Client: Here is the target, a bacterial BRCT domain-containing protein: MPTHCPECNTRLIKTKKTEAIWRCPNGSCPSRRWRQILHYVSKSALDIESLGEKNVVALINAGLIRDSADIYKIKQEDLLKLERFADISARKLVKAVADKQAPPLHRFIYGLGIRHVGEQTAVDLADKFKNLASLGRATYSELIEVDGIGEVVAEAIVAWFASPANQKLLAKFEAYGVRPKSVISRTGELAGKSFVVTGHLESMGREQAAERVRELGGTFQSSVGKDTDYLVVGGNVGESKLKKARTLGTKQISEADLLKLLNR

And here is the starting nanobody: EVQLVESGGGLVQPGGSLRLSCAASGFTFEYSNMSWVRQAPGKGLEWVATIYFDESLKDYVDSVKGRFTISRDNAKKSLYLQMNSLRAEDTAVYYCAKTFYGSREVDSRGQGTLVTVSS

Backbone model:
């Protein structure tokens, strides 16, 4: 078992006694930086196509970026000094980045790379806290109240926002003009209604359904809870969500019923 | 513990100038976006100006544009507001505040410094 990070030689730590895994605590470690930037620009996060692995590595090696916020400071003239970039590719990169300055909040949260926070958890956090400032102020007690967020995830979120390196990152994002869209959907015919989907929908993907529900003022949850108004039952369903819905008295609706609600 | 101490207020005639200072301690000032907010007698808090940690943006409420200048000295952990061409409407208690991501709510603020503009 190595005692030091092979990339930056920083002493490894365990964040909890029960974890089997040693981690590099160095926020400036090149291996962590590279992976964090790639995650941020990935299709499931910010979806910045011009920033594939080779371009990210080239920008890091040239000293043009050190974190995900720095991508918004890249100028065409800086790129043209690099062998990999010509006028067309440099303009495409700068434009691709600029087009992502106001991302959906859940994509931005996921792009931050908080340990244990996956795509659905990022959606749940965005729906609960509505904007980044509110999430950044969230207490452990408030986080644990979100369905699907347990002790490990809540601790990871609190620790992430408390870290000076991450506080600097967020200040840079704000200063560089990154404005994640607040969740506004408290109006519309589905206002105050919450949905869970189980199984497969024939007419649309799960994310498409979630977006349409949000557009009408509703919320989309990852698991059935006391506050769930509807369980949408698709094909190939598992018994777990059905049993929980029956236990809690949650109204079950079909995909056809969902489509009627969305087309009103 | 976050501490913000405002100073430099006082009584001034319309058209006059004042320079407010804010001494910060207990947090990483150089990584914090900072604002001035004010509260006129009997009114709620009004955002006045914001400066980013790297000074890449200085933004002002419309009523003070061209008259007020926000600045900072990260080495001294200090925030400043130069107020010129003061008007009676600028009479308020002025507060220095940390801000976070578009929030104009005061997460931490000092005791304030009173500015009175009166003939």
């Amino acid at each position: 078992m190595p005692t030091h990070c092979p990339e930056c030689n920083t002493r490894l730590i365990k964040t909890k006694k029960t974890e089997a895994i040693w981690r590099c605590p160095n926020g400036s470690c090149p291996s962590r930086r590279w992976r964090q930037i790639l995650h941020y620009v990935s299709k499931s996060a910010l979806d910045i196509e011009s920033l594939g692995e080779k371009n990210v590595v080239a920008l890091i090696n040239a000293g043009l970026i050190r974190d995900s916020a720095d991508i918004y400071k890249i100028k065409q003239e800086d790129l043209l000094k690099l062998e990999r970039f010509a006028d067309i590719s440099a303009r495409k990169l700068v434009k691709a980045v600029a087009d992502k300055q106001a991302p959906p909040l859940h994509r931005f949260i996921y792009g931050l790379g908080i340990r244990h926070v996956g795509e659905q958890t990022a959606v749940d956090l965005a729906d609960k806290f509505k904007n980044l400032a509110s999430l950044g102020r969230a207490t452990y007690s408030e986080l644990i109240e979100v369905d699907g967020i347990g002790e490990v995830v809540a601790e990871a979120i609190v620790a992430w926002f408390a870290s000076p390196a991450n506080q600097k990152l967020l200040a840079k994002f704000e200063a560089y003009g990154v404005r994640p869209k607040s969740v506004i959907s408290r109006t519309g015919e589905l206002a105050g209604k919450s949905f869970v989907v189980t199984g497969h929908l024939e007419s649309m993907g799960r994310e498409q359904a979630a977006e349409r529900v949000r557009e009408l003022g509703g919320t989309f949850q990852s698991s059935v809870g006391k506050d769930t108004d509807y369980l949408v039952v698709g094909g190939n369903v598992g018994e777990s969500k059905l049993k929980k819905a029956r236990t809690l008295g949650t109204k079950q609706i079909s995909e056809a019923d969902l489509l009627k609600l969305l087309n009103r | 513990e976050v501490q913000l101490v405002e100073s430099g207020g006082g009584l001034v005639q319309p058209g006059g100038s004042l320079r407010l200072s804010c001494a910060a301690s207990g947090f990483t000032f150089e990584y914090s976006n900072m604002s001035w907010v004010r509260q006129a007698p009997g009114k709620g808090l009004e955002w006045v100006a914001t400066i980013y940690f790297d000074e890449s943006l200085k933004d002002y409420v419309d009523s003070v544009k061209g008259r007020f200048t926000i600045s900072r000295d990260n080495a001294k952990k200090s925030l400043y507001l130069q107020m010129n061409s003061l008007r009676a409407e600028d009479t308020a208690v002025y507060y220095c505040a940390k801000t976070f991501y578009g929030s104009r709510e005061v997460d931490s603020r000092g005791q304030g410094t009173l500015v009175t503009v009166s003939s």

Where do they meet?

Consultant: At a mostly helical site comprising target residues L132, A133 and R137, the stretch from P164 to Y176, and the loop from G177 to P180. Numbering is sequential along each chain, so every residue we discuss above 119 is the target's, and the rest are the binder's.

In CDR1, Y31 rests against K168 and N33 hydrogen-bonds to E174. In CDR2, Y52 covers E174 and A175 and hydrogen-bonds to R179, while F53 lies over A171, K172 and A175. In CDR3, F100 and Y101 sit around L132, the backbones of Y101 and G102 bond to E174, and E105 forms a salt bridge with R137. All structures and outcomes here come from comparing computer predictions, not from measurement.

Client: What does N33T do in CDR1?

Consultant: It is expected to enhance affinity greatly, and this variant becomes the best design so far. Threonine keeps the hydrogen bond that asparagine makes to the target's E174, and elsewhere the binder's D107 gains packing and a salt bridge with R137. The branched, less flexible threonine may hold its bonding group more steadily, though the local contacts alone do not explain so large an effect.

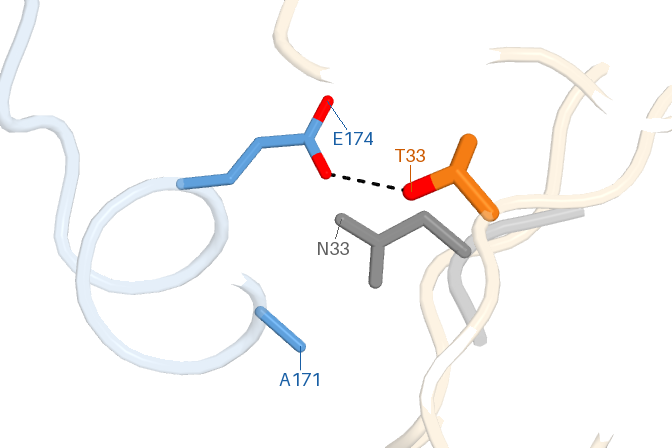
N33T near target residues A171 and E174, with the old side chain in gray, the new one in orange and the target's residues in blue. These views use one predicted model apiece and draw its polar contacts as dashes; a bond that most other predictions lack is treated as absent in the text.

Client: Building on that, what about Y31A, Y101H and D107R?

Consultant: Computed binding goes down sharply. The variant has no reliable placement on the target, so I can only reason from the old contacts. Alanine removes the ring lying against Q167 and K168, histidine probably cannot match Y101's reach to the V178 backbone, and arginine puts a positive charge where D107 pairs with R137. Any of these could contribute.

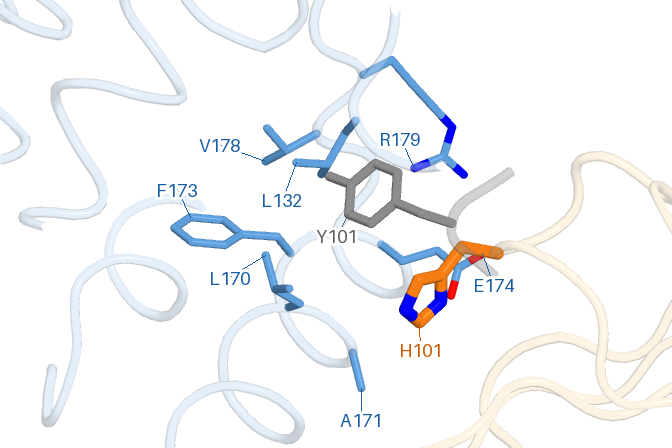
Y101H, overlaid on the earlier design's pose, among target residues L132, F173, E174 and V178.

Client: How do Y52K and F53D fare in CDR2?

Consultant: They bring a large predicted loss, and no dependable complex emerges. The two original rings cover a helix face that includes the target's A171 and A175. Such small nonpolar residues offer charged groups little in return for shedding water, and K52 might also be repelled by R179.

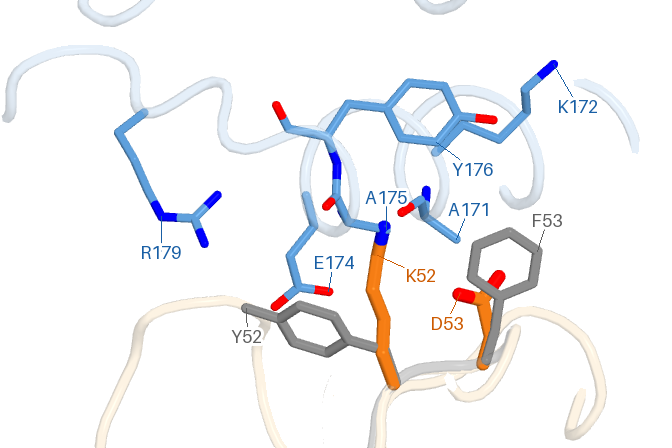
Y52K and F53D, overlaid on the earlier design's pose, with target residues A171, K172, A175 and R179.

Client: And Y31F together with Y101V?

Consultant: That pair is predicted to impair binding severely, leaving the binder's position uncertain. Phenylalanine only removes a hydroxyl from the ring beside Q167 and K168. Valine is the more drastic change chemically, since it can hardly span L132, F173 and P180 as Y101 does and has no hydroxyl for V178. Still, the two effects cannot be separated.

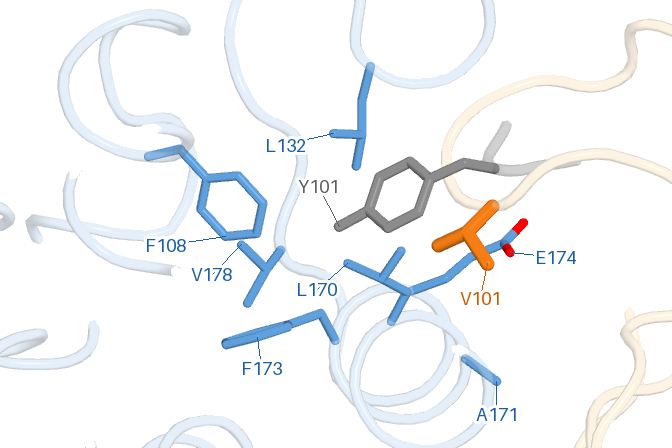
Y101V with target residues L132, F173, E174 and V178.

Client: What happens with Y31D, Y101W and D107E?

Consultant: Affinity is expected to fall steeply, and the new contacts cannot be assigned with confidence. On paper, aspartate could pair with the target's K168, tryptophan stays aromatic, and glutamate keeps the charge facing R137. But each alters size or shape, so plausible chemistry may be undone by poor geometry.

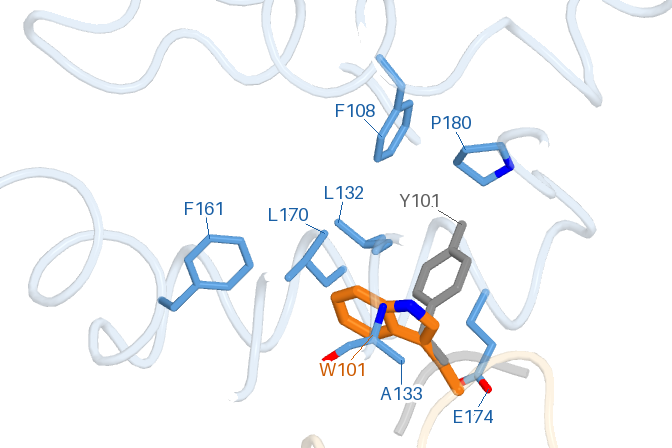
Y101W, overlaid on the earlier design's pose, near target residues L132, L170, E174 and P180.

Client: What about L57R in CDR2 with E105D in CDR3?

Consultant: Computed binding goes up, and both join N33T in the best design so far. L57 has no stable contact, whereas R57 reaches the backbone of the target's A175 with a hydrogen bond, despite lying near the positive R179. The shorter D105 gives up the salt bridge and only grazes R137.

Elsewhere, T33 gains packing against E174 and Y101 trades F173 for R179, while G102 loses its backbone bond to E174 and D107 its packing on R137. With so much rearranged, neither substitution can take the credit alone.

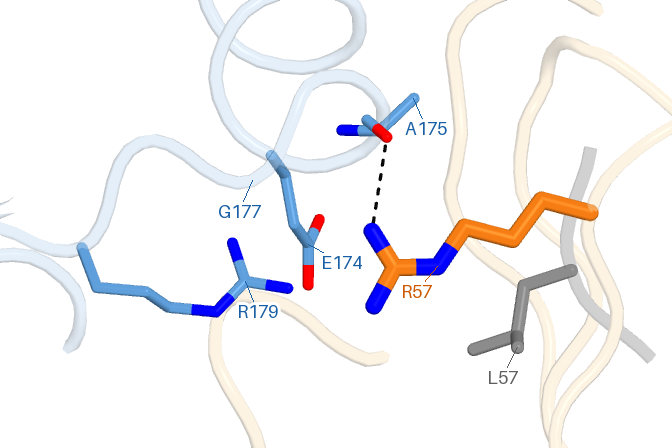
L57R with target residues E174, A175, G177 and R179.

Client: From there, what do T28D and Y101W do?

Consultant: They are predicted to be very harmful. Position 28, in CDR1, loses only a glancing contact with the target's Q167. W101 still meets L132, E174 and P180 and keeps its own backbone bond, but it touches L170 and F173 in place of V178 and R179. Tyrosine's hydrogen bonds to the E174 and V178 backbones disappear, as does Y31's contact with P164. My inference is that extra ring surface cannot replace that hydroxyl, although T28D may contribute.

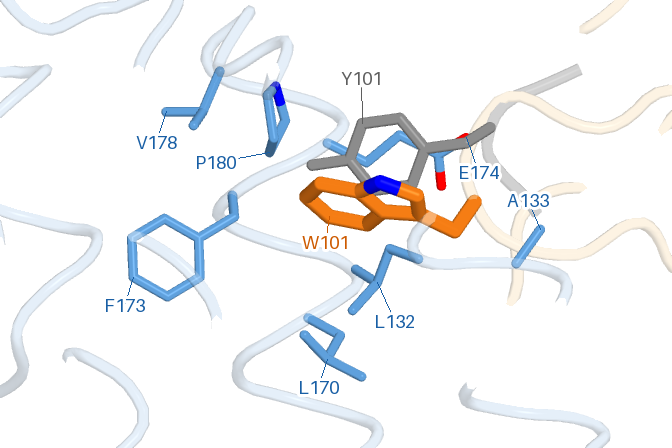
Y101W among target residues L132, L170, F173, E174, V178 and P180.

Client: How about T28V, F53M and F100Y?

Consultant: This variant is expected to reduce affinity substantially. V28 makes no lasting contact, and M53 exchanges the target's A175 for K168. Y100 leaves L132 and L170, touching A133 and G136, perhaps because a hydroxyl is unwelcome between the leucines. R57 also loses its bond to A175, and Y101 loses its bond to the E174 backbone and its packing against R179.

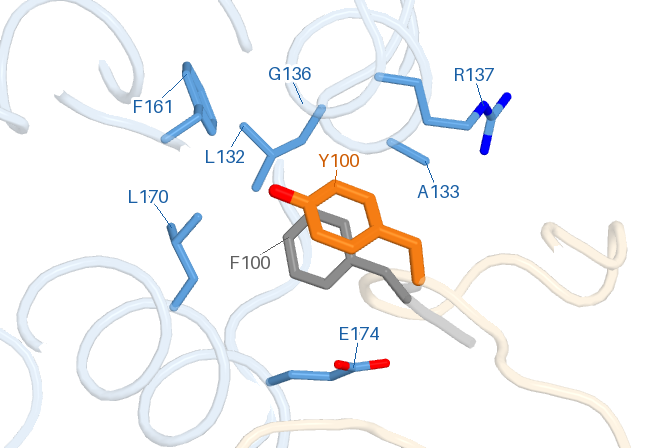
F100Y with target residues L132, A133, G136 and L170.

Client: And Y31W, F53Y and E55G?

Consultant: They give a predicted gain, so all three are carried into the best design so far. W31 stays against the target's K168 but lacks tyrosine's contact with P164. Y53 preserves the packing on A171, K172 and A175 and adds a hydrogen bond to Y176. Position 55, in CDR2, has no consistent contact before or after, and R57's bond to A175 is lost. Adding a polar contact while keeping the ring is a plausible explanation, but no variant isolates it.

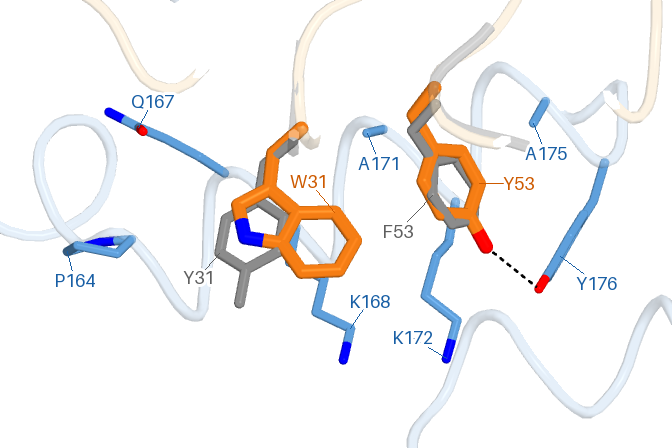
F53Y and Y31W with target residues K168, A171, K172, A175 and Y176.

Client: What comes of adding T28S, F100P and S103I?

Consultant: Computed binding drops a long way, and the model settles on no trustworthy arrangement. T28 only brushes the target's Q167, so it has little contact to lose. Proline, however, removes the ring from L132, A133 and L170 and constrains the CDR3 backbone, while isoleucine cannot make the hydrogen bond that S103 now forms with R137.

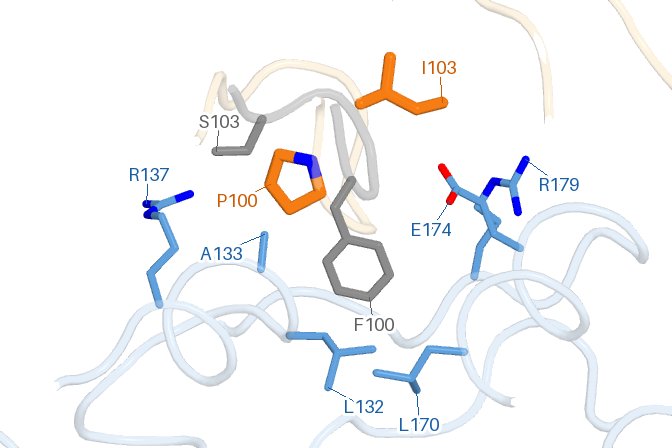
F100P and S103I near target residues L132, A133, R137 and L170.

Client: What does G102H do by itself?

Consultant: It is predicted to impair binding greatly, with no clear docking position. G102 makes only marginal contact with the target's E174, so lost contacts do not explain this. The CDR3 loop may have no room for a bulky side chain here, or may need a backbone shape that glycine adopts most easily.

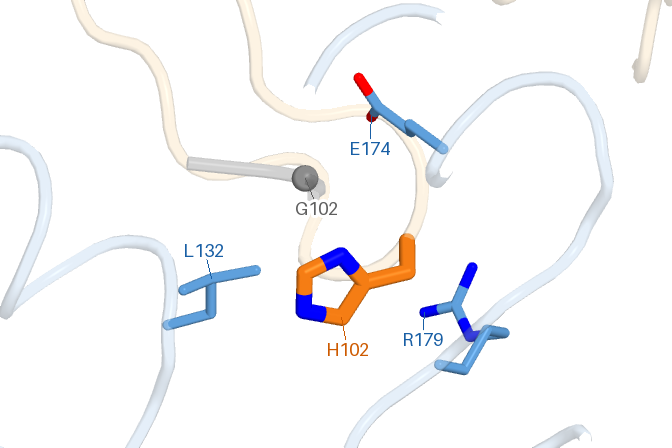
G102H, overlaid on the earlier design's pose, with target residues L132, E174 and R179.

Client: And F100L alone?

Consultant: The predicted loss is large. Phenylalanine spans the target's L132, A133 and L170, whereas leucine retains only A133. Both side chains are hydrophobic, which suggests that this patch needs the reach and flat face of the ring as well.

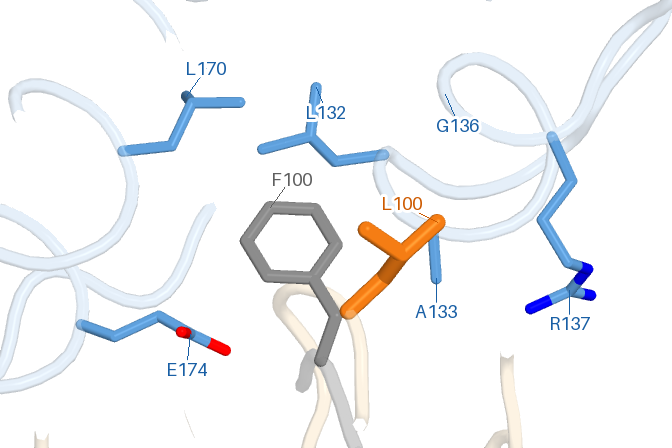
F100L with target residues L132, A133 and L170.

Client: What about Y52S, F100Y and Y101R?

Consultant: Together they are expected to reduce affinity markedly, and the modelled complex is too uncertain to read. Serine removes the ring over the target's E174 and A175, tyrosine brings a hydroxyl to the nonpolar patch, and arginine replaces a well-connected ring with a positive charge near R179. Their shares of the effect are unknown.

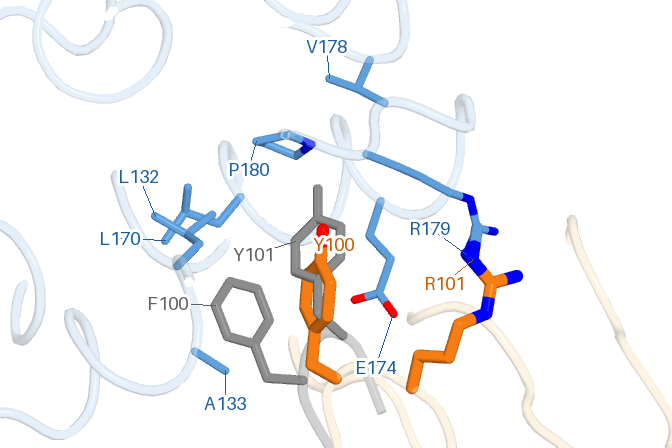
Y101R and F100Y among target residues L132, L170, E174, V178 and R179.

Client: How does Y52I compare with the best design so far?

Consultant: Computed binding is much lower. Isoleucine keeps the contact with the target's A175 but not with E174. Other binder residues lose contacts too: T33 its packing on E174, Y53 its bond to Y176, and Y101 its packing on R179. The Y52 ring therefore seems to help seat all three loops.

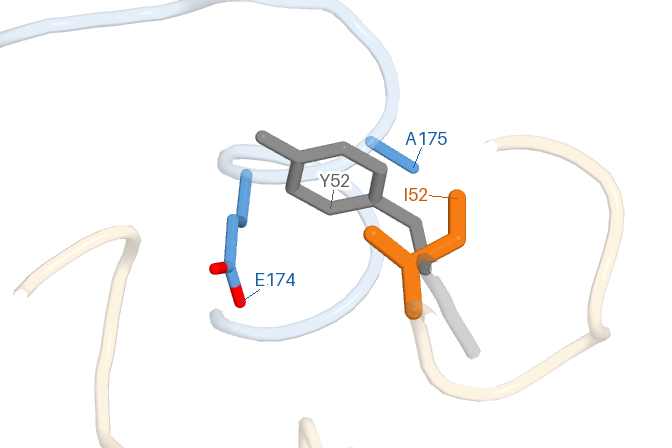
Y52I beside target residues E174 and A175.

Client: What is the effect of W31Y with T99G?

Consultant: The combination is predicted to be highly harmful, and the binder cannot be placed reliably. W31 leans on the target's K168, as tyrosine does in earlier designs, and T99 only skims E174, so the contacts explain little. Glycine might loosen CDR3, but that cannot be separated from the return to tyrosine.

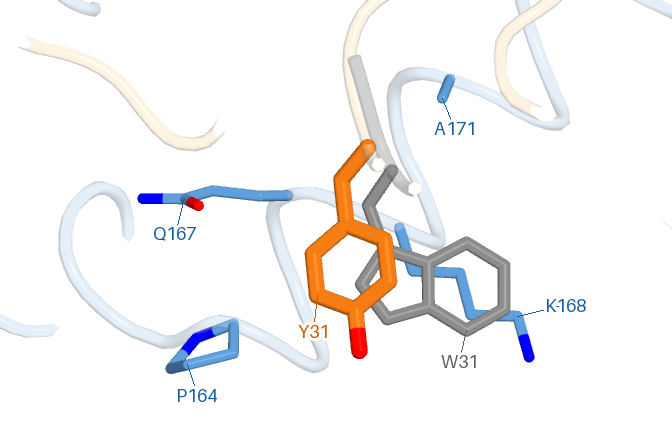
W31Y with target residues P164, Q167, K168 and A171.

Client: And R57W with F100L?

Consultant: There is a heavy predicted loss, without a credible bound structure. Tryptophan removes the positive charge near the target's R179, while leucine removes the ring spanning L132, A133 and L170. Since F100L alone already lowers computed binding greatly, this says little about R57W except that it provides no rescue.

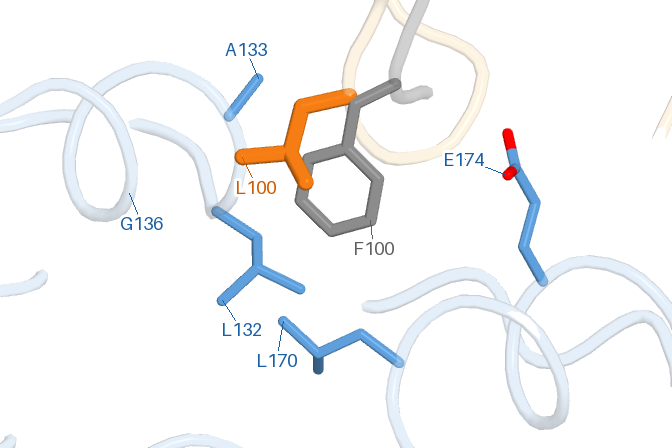
F100L near target residues L132, A133, G136 and L170.

Client: Which design ranks highest overall?

Consultant: The one carrying Y31W, N33T, F53Y, E55G, L57R and E105D, which has a confidently modelled interface and is predicted to bind far better than the start.

Its sequence is: EVQLVESGGGLVQPGGSLRLSCAASGFTFEWSTMSWVRQAPGKGLEWVATIYYDGSRKDYVDSVKGRFTISRDNAKKSLYLQMNSLRAEDTAVYYCAKTFYGSRDVDSRGQGTLVTVSS

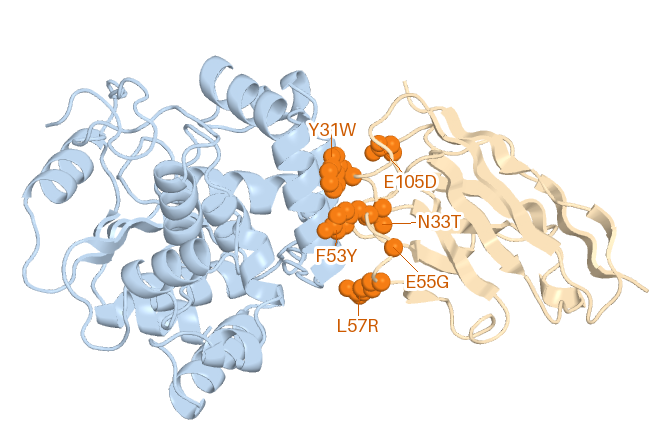
The whole final complex, with the target in pale blue, the binder in pale orange and the side chains that differ from the start as orange spheres.

Client: So what does this target want from a binder?

Consultant: The predictions favor aromatic rings fitted around the target's E174. In CDR3, that means phenylalanine at 100 for L132, A133 and L170, and tyrosine at 101 for packing and for hydrogen bonds to the E174 and V178 backbones. In CDR2, they favor tyrosines at 52 and 53 along the helix, the latter bonding to Y176. Small hydroxyl side chains complete the interface, with T33 bonding to E174 and S103 to R137, while W31 covers K168.

The evidence is most direct for T33, Y52, F100 and G102, each examined by a single substitution. Every variant replacing Y101 shows a large predicted loss, though always alongside other changes, and W31, Y53, G55, R57 and D105 are supported only in groups. The predictions argue against trading the rings at 52 or 100 for aliphatic side chains, adding bulk at 102 and, less directly, putting charges at 52, 53 or 101.